Reshaping a minibinder against a Mycoplasma IscU-like protein

The surface this binder covers is mostly helical, running from the target's N-terminal helix to a later helix and its adjoining loop, and it mixes aromatic, polar and charged side chains. The target is an IscU-like domain protein from Mycoplasma, and the binder is a 76-residue miniprotein that meets it with two helices.

Target sequence: MIYQDLIYKLAFLDKFSSLLEEKEDLNLVDFKSCQHYISFQCELNPLIEKIKLSCKGCILFRASSNAICLEIEGKSKEEALKITKKFLDMLDGKYERAEEISEKYLELFWKFQYSTTRKECLKSGAQEILNYLLSK

Starting binder: QNPYEQFILQMVADFKDDAKDAVEKGSPRQKLMIILMIEQTIEFTEFLGKEGKISKEVAEKSLKKLNSYIEKIENN

Predicted starting complex, target first:
Amino acid sequence: MIYQDLIYKLAFLDKFSSLLEEKEDLNLVDFKSCQHYISFQCELNPLIEKIKLSCKGCILFRASSNAICLEIEGKSKEEALKITKKFLDMLDGKYERAEEISEKYLELFWKFQYSTTRKECLKSGAQEILNYLLSK
Amino acid sequence: QNPYEQFILQMVADFKDDAKDAVEKGSPRQKLMIILMIEQTIEFTEFLGKEGKISKEVAEKSLKKLNSYIEKIENN
């Protein structure tokens, strides 16, 4: 069973890594006295490309942020919005079965909807990506 | 500083809270899912210990805690 190893590898994935500075203009996400940093940027030409993610925080926060980036790369804005919203809805328990989540890297986090402390951490990264996409 | 040890120790700390929550207010489905996640983490911790990616001390302490969380959930 390599489920946990995949989450670990997502947390340390550097494919989207950005050397963006950790300045005070980064979107700060505070969760349970832990500060999380995320900066998500991409280009729409017209599909999502050149994703730049700067992400600092707990392992699950980093893992889920990279997971979303893997799923939305190469997608249209509209499709990426649906994918990112699906992740949030999944953690809110709006799907009855894991099989309803066709996105492999989203389904990886299915059981965390039952972890009340960790699901909010996972949602915070996804929410910031969603907010960025909506602003475009 | 060992990233695998950091990962396991974080998961153990988080499962302490998840187990407490499951015992106090968990539905049967929540209890089952938390136990399954803990069991997966036990397997991964054992694997990492065998591969030398985490110290024997970290592995043994983590396994003891993880098994105790399962016991608490199953007995309540």

Every structure and binding effect here is a computed prediction, not an experimental finding. Mutations are always in the binder, and each variant is compared with the parent sequence, meaning the best design up to that point.

1. Q: What does Met11Glu/Ile34Trp do? Met11 grazes target Gln4, Phe112 and Arg118, while Ile34 rests on target Ser115. A: The variant is predicted to bind far worse, and no reliable complex emerges. A charge near the target's phenylalanine could be costly, as could the bulk of tryptophan, but the two effects cannot be separated.

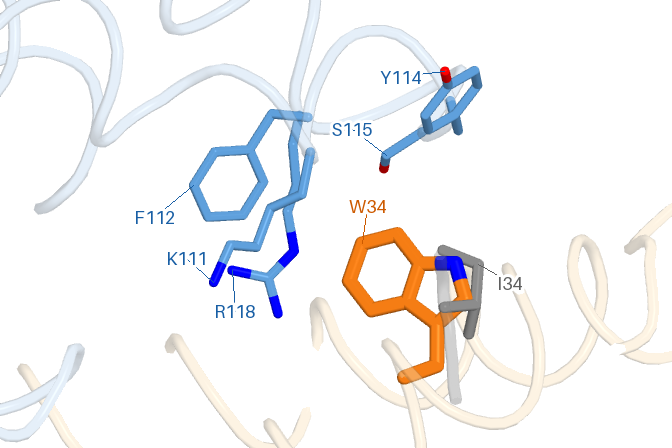
Ile34Trp near target Lys111, Phe112, Tyr114, Ser115 and Arg118, with the old side chain gray, the new one orange and target residues blue. These views use one predicted model apiece and draw its polar contacts as dashes; some don't hold up in repeat predictions, and the text doesn't count them.

2. Q: How does Pro3Ile/Thr41Asn fare? Pro3 lies against target Tyr8 and Phe12, and Thr41 hydrogen-bonds to target Gln4. A: This pair is expected to hurt binding. Ile3 keeps both aromatic contacts, but Asn41 hardly reaches Gln4, and binder Phe7 also loses touch with it. Looser contact around that glutamine is a plausible cause.

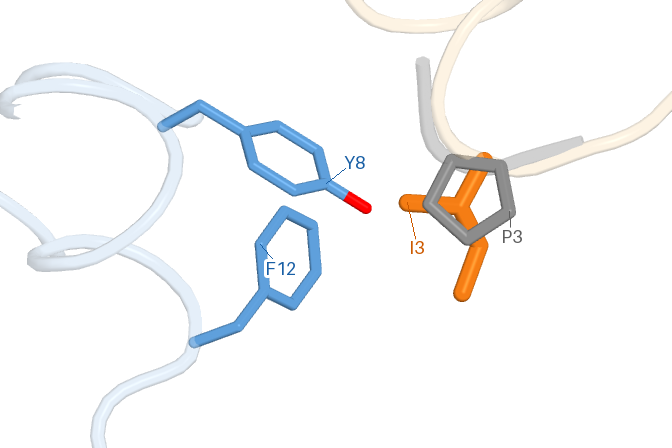
Pro3Ile beside target Tyr8 and Phe12.

3. Q: What about Thr41Phe/Phe44Val? Thr41 has its hydrogen bond to target Gln4, and Phe44 covers target Gln4 and Asp5. A: Predicted binding is much weaker, with no trustworthy placement of the binder. Phenylalanine cannot make the threonine's bond, and valine offers less surface than a ring, so both substitutions may disturb the same patch.

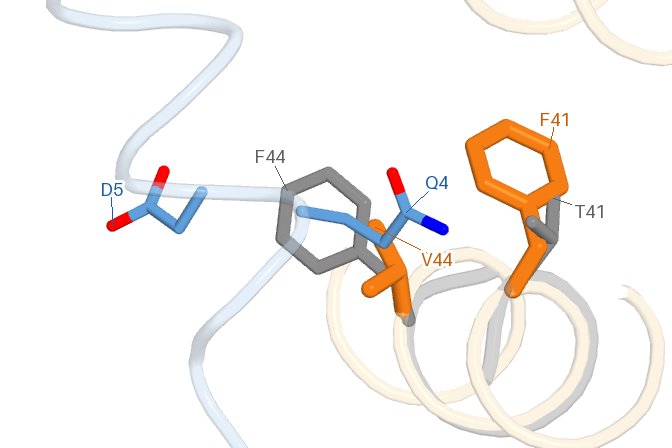
Thr41Phe/Phe44Val laid onto the parent's pose, near target Gln4 and Asp5.

4. Q: What follows from Pro3Gly/Tyr4Arg/Phe44Tyr? Pro3 touches target Tyr8 and Phe12, binder Tyr4 hydrogen-bonds to target Asp5 and leans on Tyr8, and Phe44 covers target Gln4 and Asp5. A: The variant is predicted to bind better and becomes the parent sequence. Arg4 forms a salt bridge with Asp5 while staying against Tyr8. Tyr44 keeps the ring's contacts, reaches target Ile2 and adds a hydrogen bond to Asp5. Gly3 makes little contact. Giving the target's aspartate two partners probably helps, though no mutation is isolated.

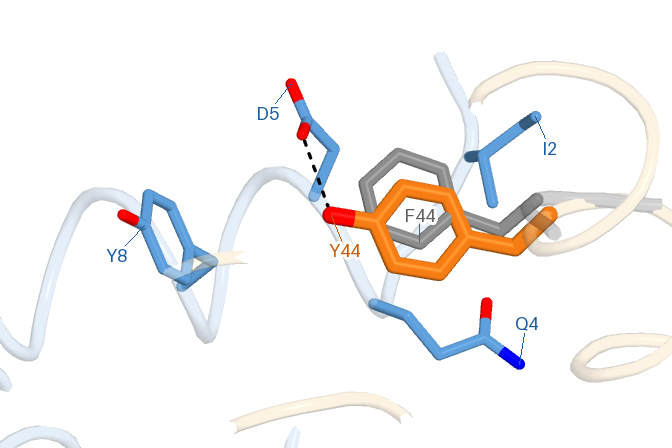
Phe44Tyr among target Ile2, Gln4, Asp5 and Tyr8.

5. Q: What is the effect of Leu36Val/Gln40Glu? Leu36 sits against target Lys111, while Gln40 touches target Tyr3 and makes a backbone hydrogen bond with target Gln4. A: These mutations are expected to enhance affinity, and both are carried forward. Val36 still meets Lys111. Glu40 retains the glutamine's contacts and adds a hydrogen bond to Tyr3 and a salt bridge to Lys111, which suggests that this spot suits a negative charge.

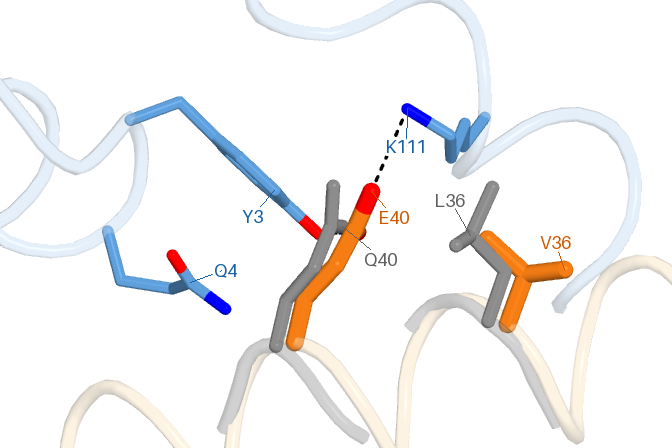
Leu36Val/Gln40Glu with target Tyr3, Gln4 and Lys111.

6. Q: How does Asp17Phe/Tyr44Ser compare? Asp17 only brushes target Thr117, and Tyr44 spans target Ile2, Gln4 and Asp5. A: The variant is predicted to bind more weakly. Phe17 settles against Thr117 and Ser44 hydrogen-bonds to Gln4, but the tyrosine's packing and its bond to Asp5 disappear, as does Glu40's backbone bond with Gln4. The new contacts apparently do not make up for these losses.

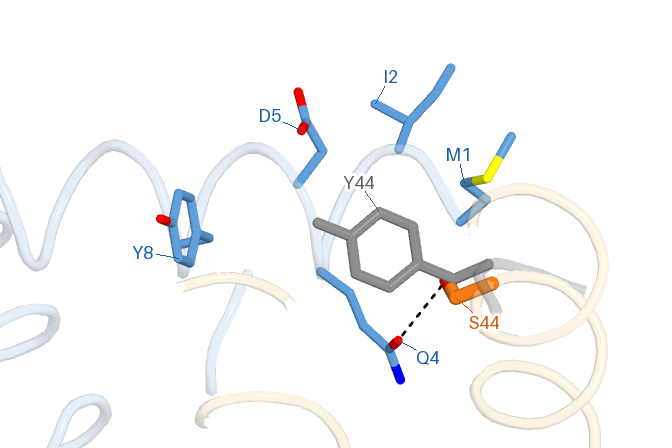
Tyr44Ser near target Met1, Ile2, Gln4, Asp5 and Tyr8.

7. Q: What happens with Phe15Lys/Glu40Asp? Phe15 has no consistent target contact, whereas Glu40 engages target Tyr3, Gln4 and Lys111. A: The pair is predicted to bind more tightly, making this the new parent sequence. Asp40 keeps the Tyr3 hydrogen bond and Lys111 salt bridge but gives up the bond with Gln4, and Lys15 just grazes target Ser115. Elsewhere, binder Phe7 trades target Ile7 for Leu60, and binder Asp14 and Asp18 gain contacts with target Thr117. A small resettling may explain the gain, since the mutated residues' own contacts do not.

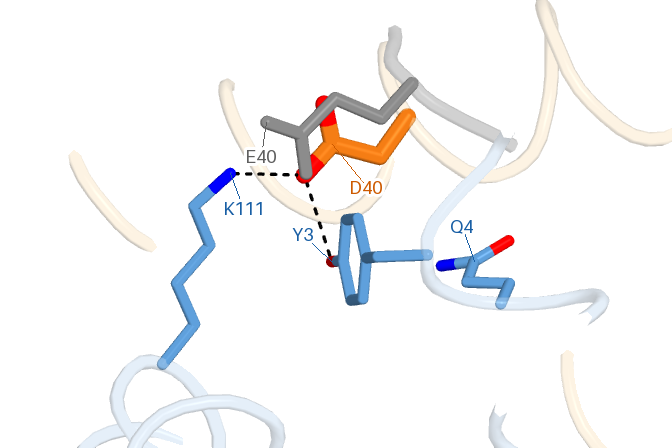
Glu40Asp with target Tyr3, Gln4 and Lys111.

8. Q: Where does Arg4Phe/Tyr44His lead? Both original residues bond to target Asp5, and Arg4 also lies against target Tyr8, close to the like charge of target Lys9. A: A large drop in affinity is predicted, and the binder's position becomes uncertain. Phenylalanine removes the possible repulsion but also the salt bridge, and histidine has less reach than tyrosine. Asp5 may lose both partners at once.

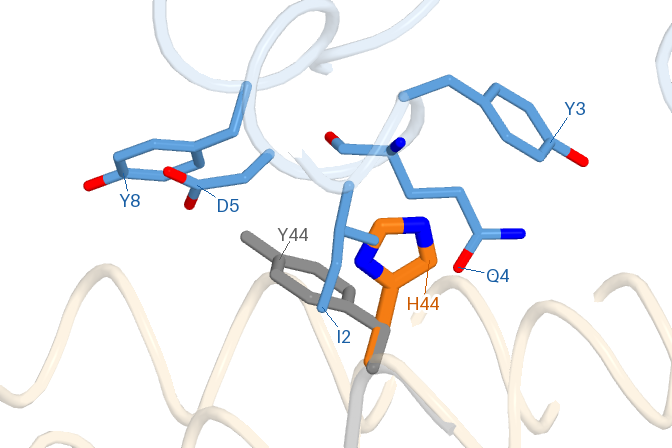
Tyr44His laid onto the parent's pose, near target Ile2, Tyr3, Gln4, Asp5 and Tyr8.

9. Q: What does Arg4Tyr/Gln10Asn bring? Arg4 pairs with target Asp5, and Gln10 rests on target Arg118. A: It is expected to hurt greatly, leaving no dependable model of the complex. Tyrosine cannot form the salt bridge, and asparagine may fall short of Arg118. Because the starting binder docks with Tyr4, that residue alone is unlikely to explain everything.

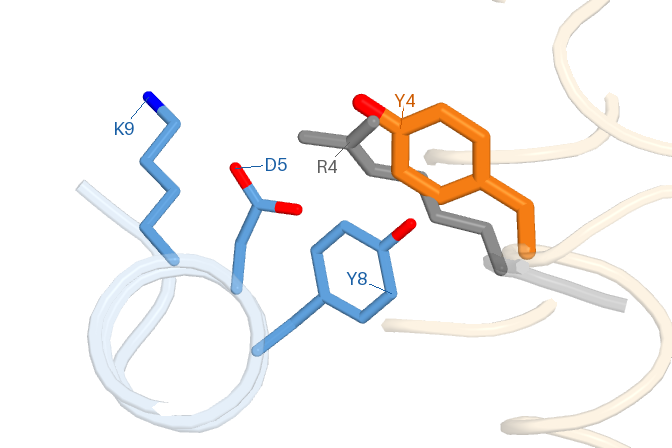
Arg4Tyr laid onto the parent's pose, beside target Asp5, Tyr8 and Lys9.

10. Q: How does Val36Ser/Leu48Met turn out? Val36 touches target Lys111, and Leu48 skims target Asp5. A: Predicted binding is essentially unchanged, so the parent sequence stays. Ser36 hydrogen-bonds to Lys111, and Met48 remains peripheral. Target Gln4 loses its bond with Thr41 but gains a backbone bond with Asp40. Position 36 seems to accept either polar or nonpolar contact with the lysine.

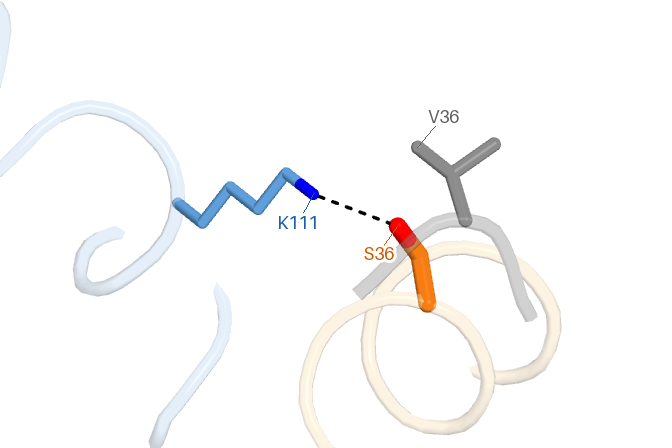
Val36Ser beside target Lys111.

11. Q: What comes of Arg29Val/Met33Glu? Arg29 hydrogen-bonds to target Tyr114, and Met33 lies against the same residue. A: The variant is predicted to bind much worse and has no convincing docked arrangement. Valine cannot supply the hydrogen bond, and glutamate puts a charge where a nonpolar chain meets the tyrosine, so the hold on Tyr114 probably suffers from both sides.

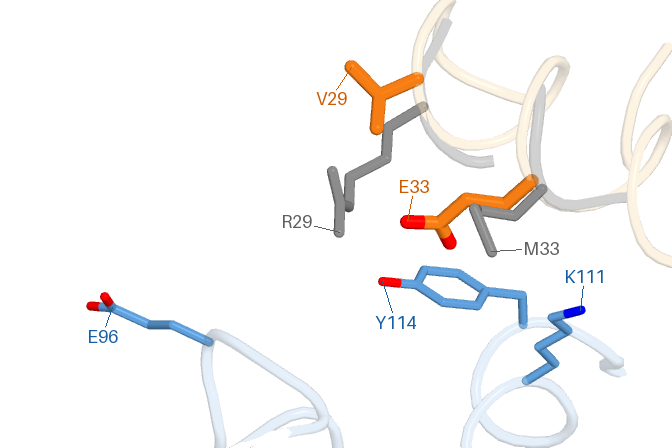
Arg29Val/Met33Glu laid onto the parent's pose, with target Glu96, Lys111 and Tyr114.

12. Q: And Arg4Tyr/Asp40Glu/Phe47Met? Arg4 contacts target Asp5 and Tyr8, Asp40 links target Tyr3 and Lys111, and Phe47 covers target Ile2. A: The combination is expected to reduce affinity. Glu40 keeps both links, but Tyr4 touches only Tyr8 and Met47 scarcely meets Ile2. Binder Phe7 also loses target Leu60, and Thr41 its bond to target Gln4. The missing Asp5 salt bridge and thinner packing are likely contributors.

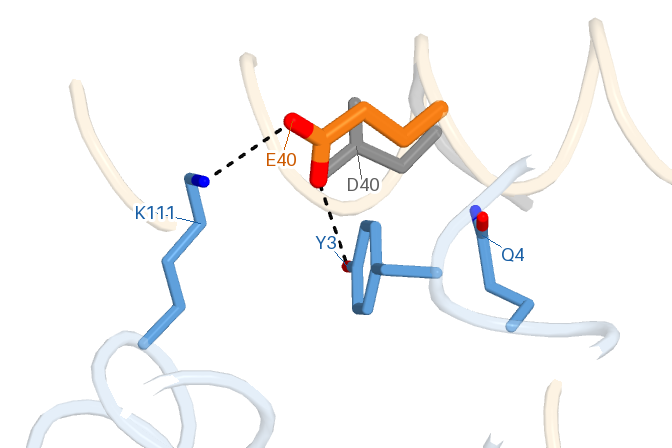
Asp40Glu with target Tyr3, Gln4 and Lys111.

13. Q: What results from Arg4Leu/Phe7His/Asp17Glu? Arg4 pairs with target Asp5, Phe7 nestles among target Gln4, Tyr8, Ile59 and Leu60, and Asp17 brushes target Thr117. A: Binding is predicted to be far weaker, and the model cannot place the binder reliably. Leucine forfeits the salt bridge, while histidine brings polarity into a largely hydrophobic pocket. Either could account for the loss.

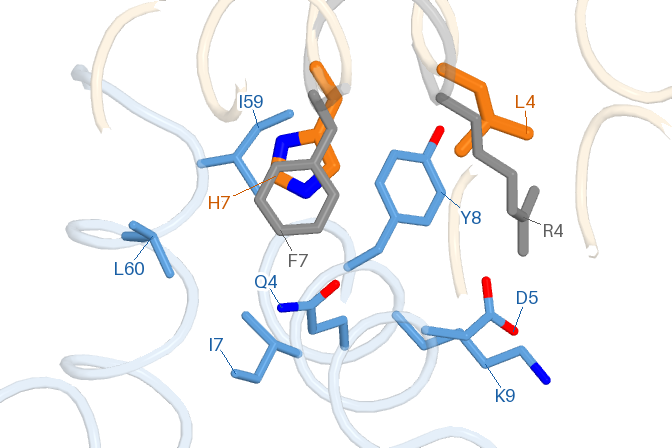
Arg4Leu/Phe7His laid onto the parent's pose, among target Gln4, Asp5, Ile7, Tyr8, Lys9, Ile59 and Leu60.

14. Q: How does the design respond to Phe7Tyr/Gln30Lys? Phe7 occupies the pocket by target Ile59 and Leu60, and Gln30 hydrogen-bonds to the backbone of target Tyr114. A: This variant is predicted to bind worse. Tyr7 gains a hydrogen bond to target Gln4 but leaves Leu60, and Lys30 bonds to target Thr116 instead of Tyr114. The pocket may prefer a purely nonpolar ring, although the lost backbone bond could matter as much.

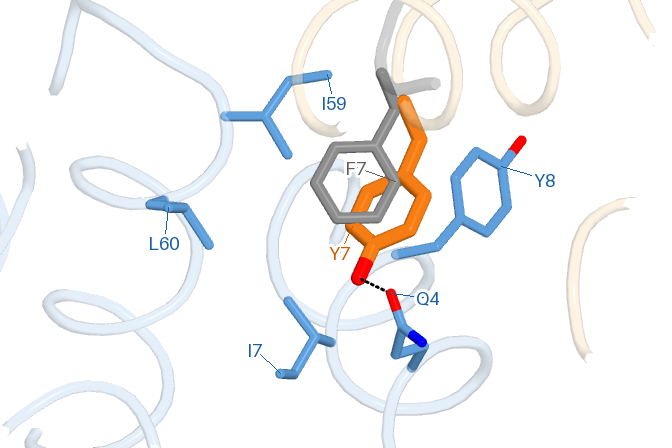
Phe7Tyr among target Gln4, Ile7, Tyr8, Ile59 and Leu60.

15. Q: What do we see with Gln10Lys/Asp21Ala/Asp40Lys? Gln10 touches target Arg118, Asp21 hydrogen-bonds to target Thr116, and Asp40 bonds to target Tyr3 and Lys111. A: Affinity is expected to fall sharply, with no well-defined complex. The new lysines would face the positive charges of Arg118 and Lys111, making repulsion a reasonable explanation, and alanine cannot keep the bond to Thr116.

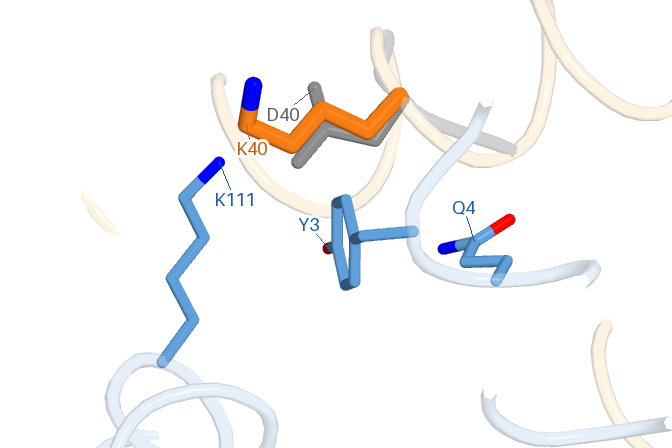
Asp40Lys laid onto the parent's pose, near target Tyr3, Gln4 and Lys111.

16. Q: What changes with Asp14Leu/Tyr44Met? Asp14 touches target Thr117 and forms a salt bridge with target Arg118, while Tyr44 spans target Ile2, Gln4 and Asp5. A: The variant is predicted to bind much more weakly, and the binder shifts. Leu14 lies against target Leu60 and Arg118, and Met44 against target Met1, Gln4 and Asp5, without the hydrogen bond. Binder Asp17 takes over the Arg118 salt bridge, but Asp18 loses its bond to the Thr117 backbone. The original polar contacts may help hold the helices in register.

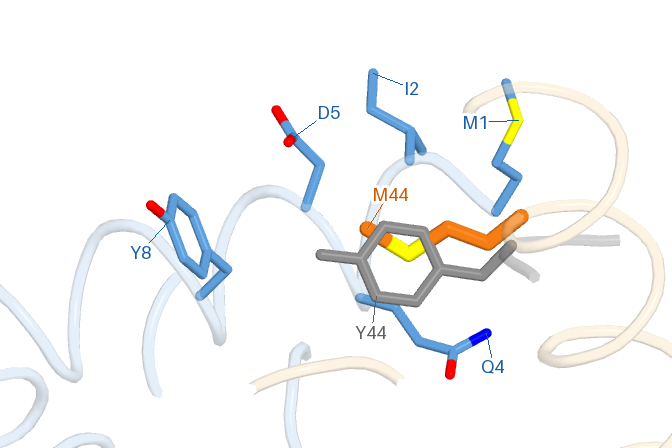
Tyr44Met near target Met1, Ile2, Gln4, Asp5 and Tyr8.

17. Q: How about Arg29Pro/Asp40Glu/Tyr44Gln? The original residues hydrogen-bond to target Tyr114, Tyr3 and Asp5, respectively. A: The set is expected to hurt binding severely, and no credible pose is found. Glu40 is accommodated in earlier variants, so suspicion falls on proline, which removes a bond and may distort the helix, and on the loss of the ring at 44.

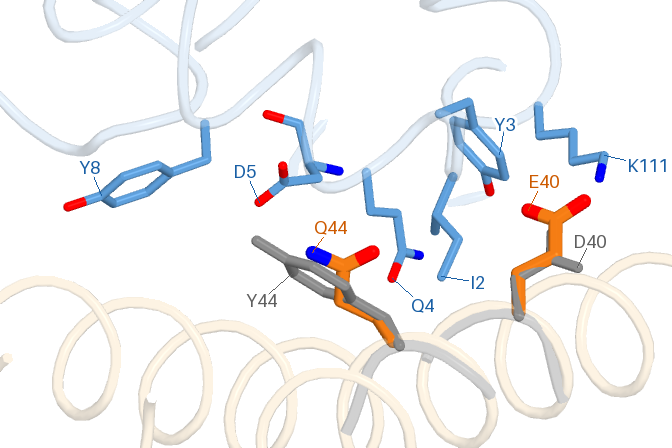
Asp40Glu/Tyr44Gln laid onto the parent's pose, with target Ile2, Tyr3, Gln4, Asp5, Tyr8 and Lys111.

18. Q: What is the result of Gly3Val/Asp40Ser? Gly3 skims target Tyr8 and Ile59, and Asp40 links target Tyr3 and Lys111. A: Far worse binding is predicted, with the binder's placement left in doubt. Serine cannot make the salt bridge. Valine might crowd the interface, though earlier designs dock with proline or isoleucine there, and with uncharged Gln40, so the cause remains unclear.

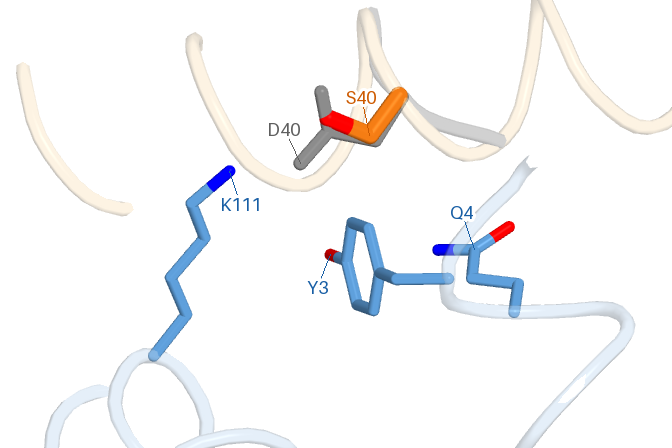
Asp40Ser laid onto the parent's pose, near target Tyr3, Gln4 and Lys111.

The best design overall is variant 7, which carries Pro3Gly/Tyr4Arg/Phe15Lys/Leu36Val/Gln40Asp/Phe44Tyr. It is predicted to bind far better than the starting binder, and its interface is modelled with confidence.

Final binder: QNGREQFILQMVADKKDDAKDAVEKGSPRQKLMIIVMIEDTIEYTEFLGKEGKISKEVAEKSLKKLNSYIEKIENN

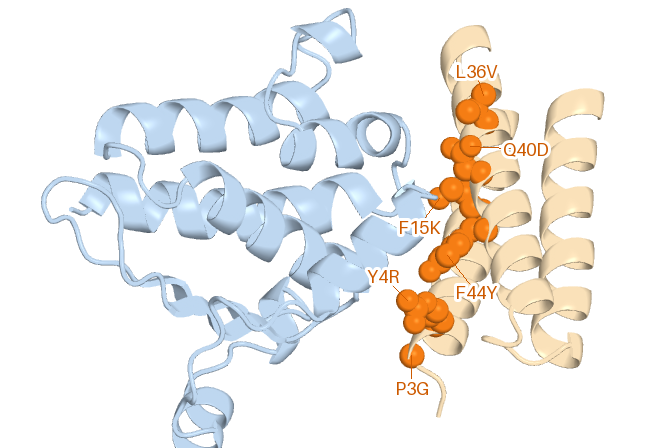
The final complex, with the target pale blue, the binder pale orange and side chains that differ from the start as orange spheres.

So what does this target want? Since mutations always arrive in groups, the preferences are inferences. Along the target's N-terminal helix, the predictions favor binder Arg4 and Tyr44 as partners for Asp5, a small hydrogen-bonding Thr41 beside Gln4, and Phe47 over Ile2. They favor nonpolar Phe7 in the pocket by target Tyr8, Ile59 and Leu60, and an acid at binder position 40, aspartate in the best design, linking target Tyr3 and Lys111.

At the other end, the favored design holds target Tyr114 with hydrogen bonds from Arg29 and Gln30 and nonpolar contact from Met33 and Ile34, while Met11 and Met37 cover target Phe112. Binder Asp14, Asp18 and Asp21 meet target Ser115 through Arg118. Positions 36 and 48 appear more forgiving.

The predictions argue against positive charges facing target Lys111 or Arg118, polar rings at binder position 7, smaller or non-aromatic replacements for Tyr44, and giving up the salt bridges at binder positions 4, 14 and 40.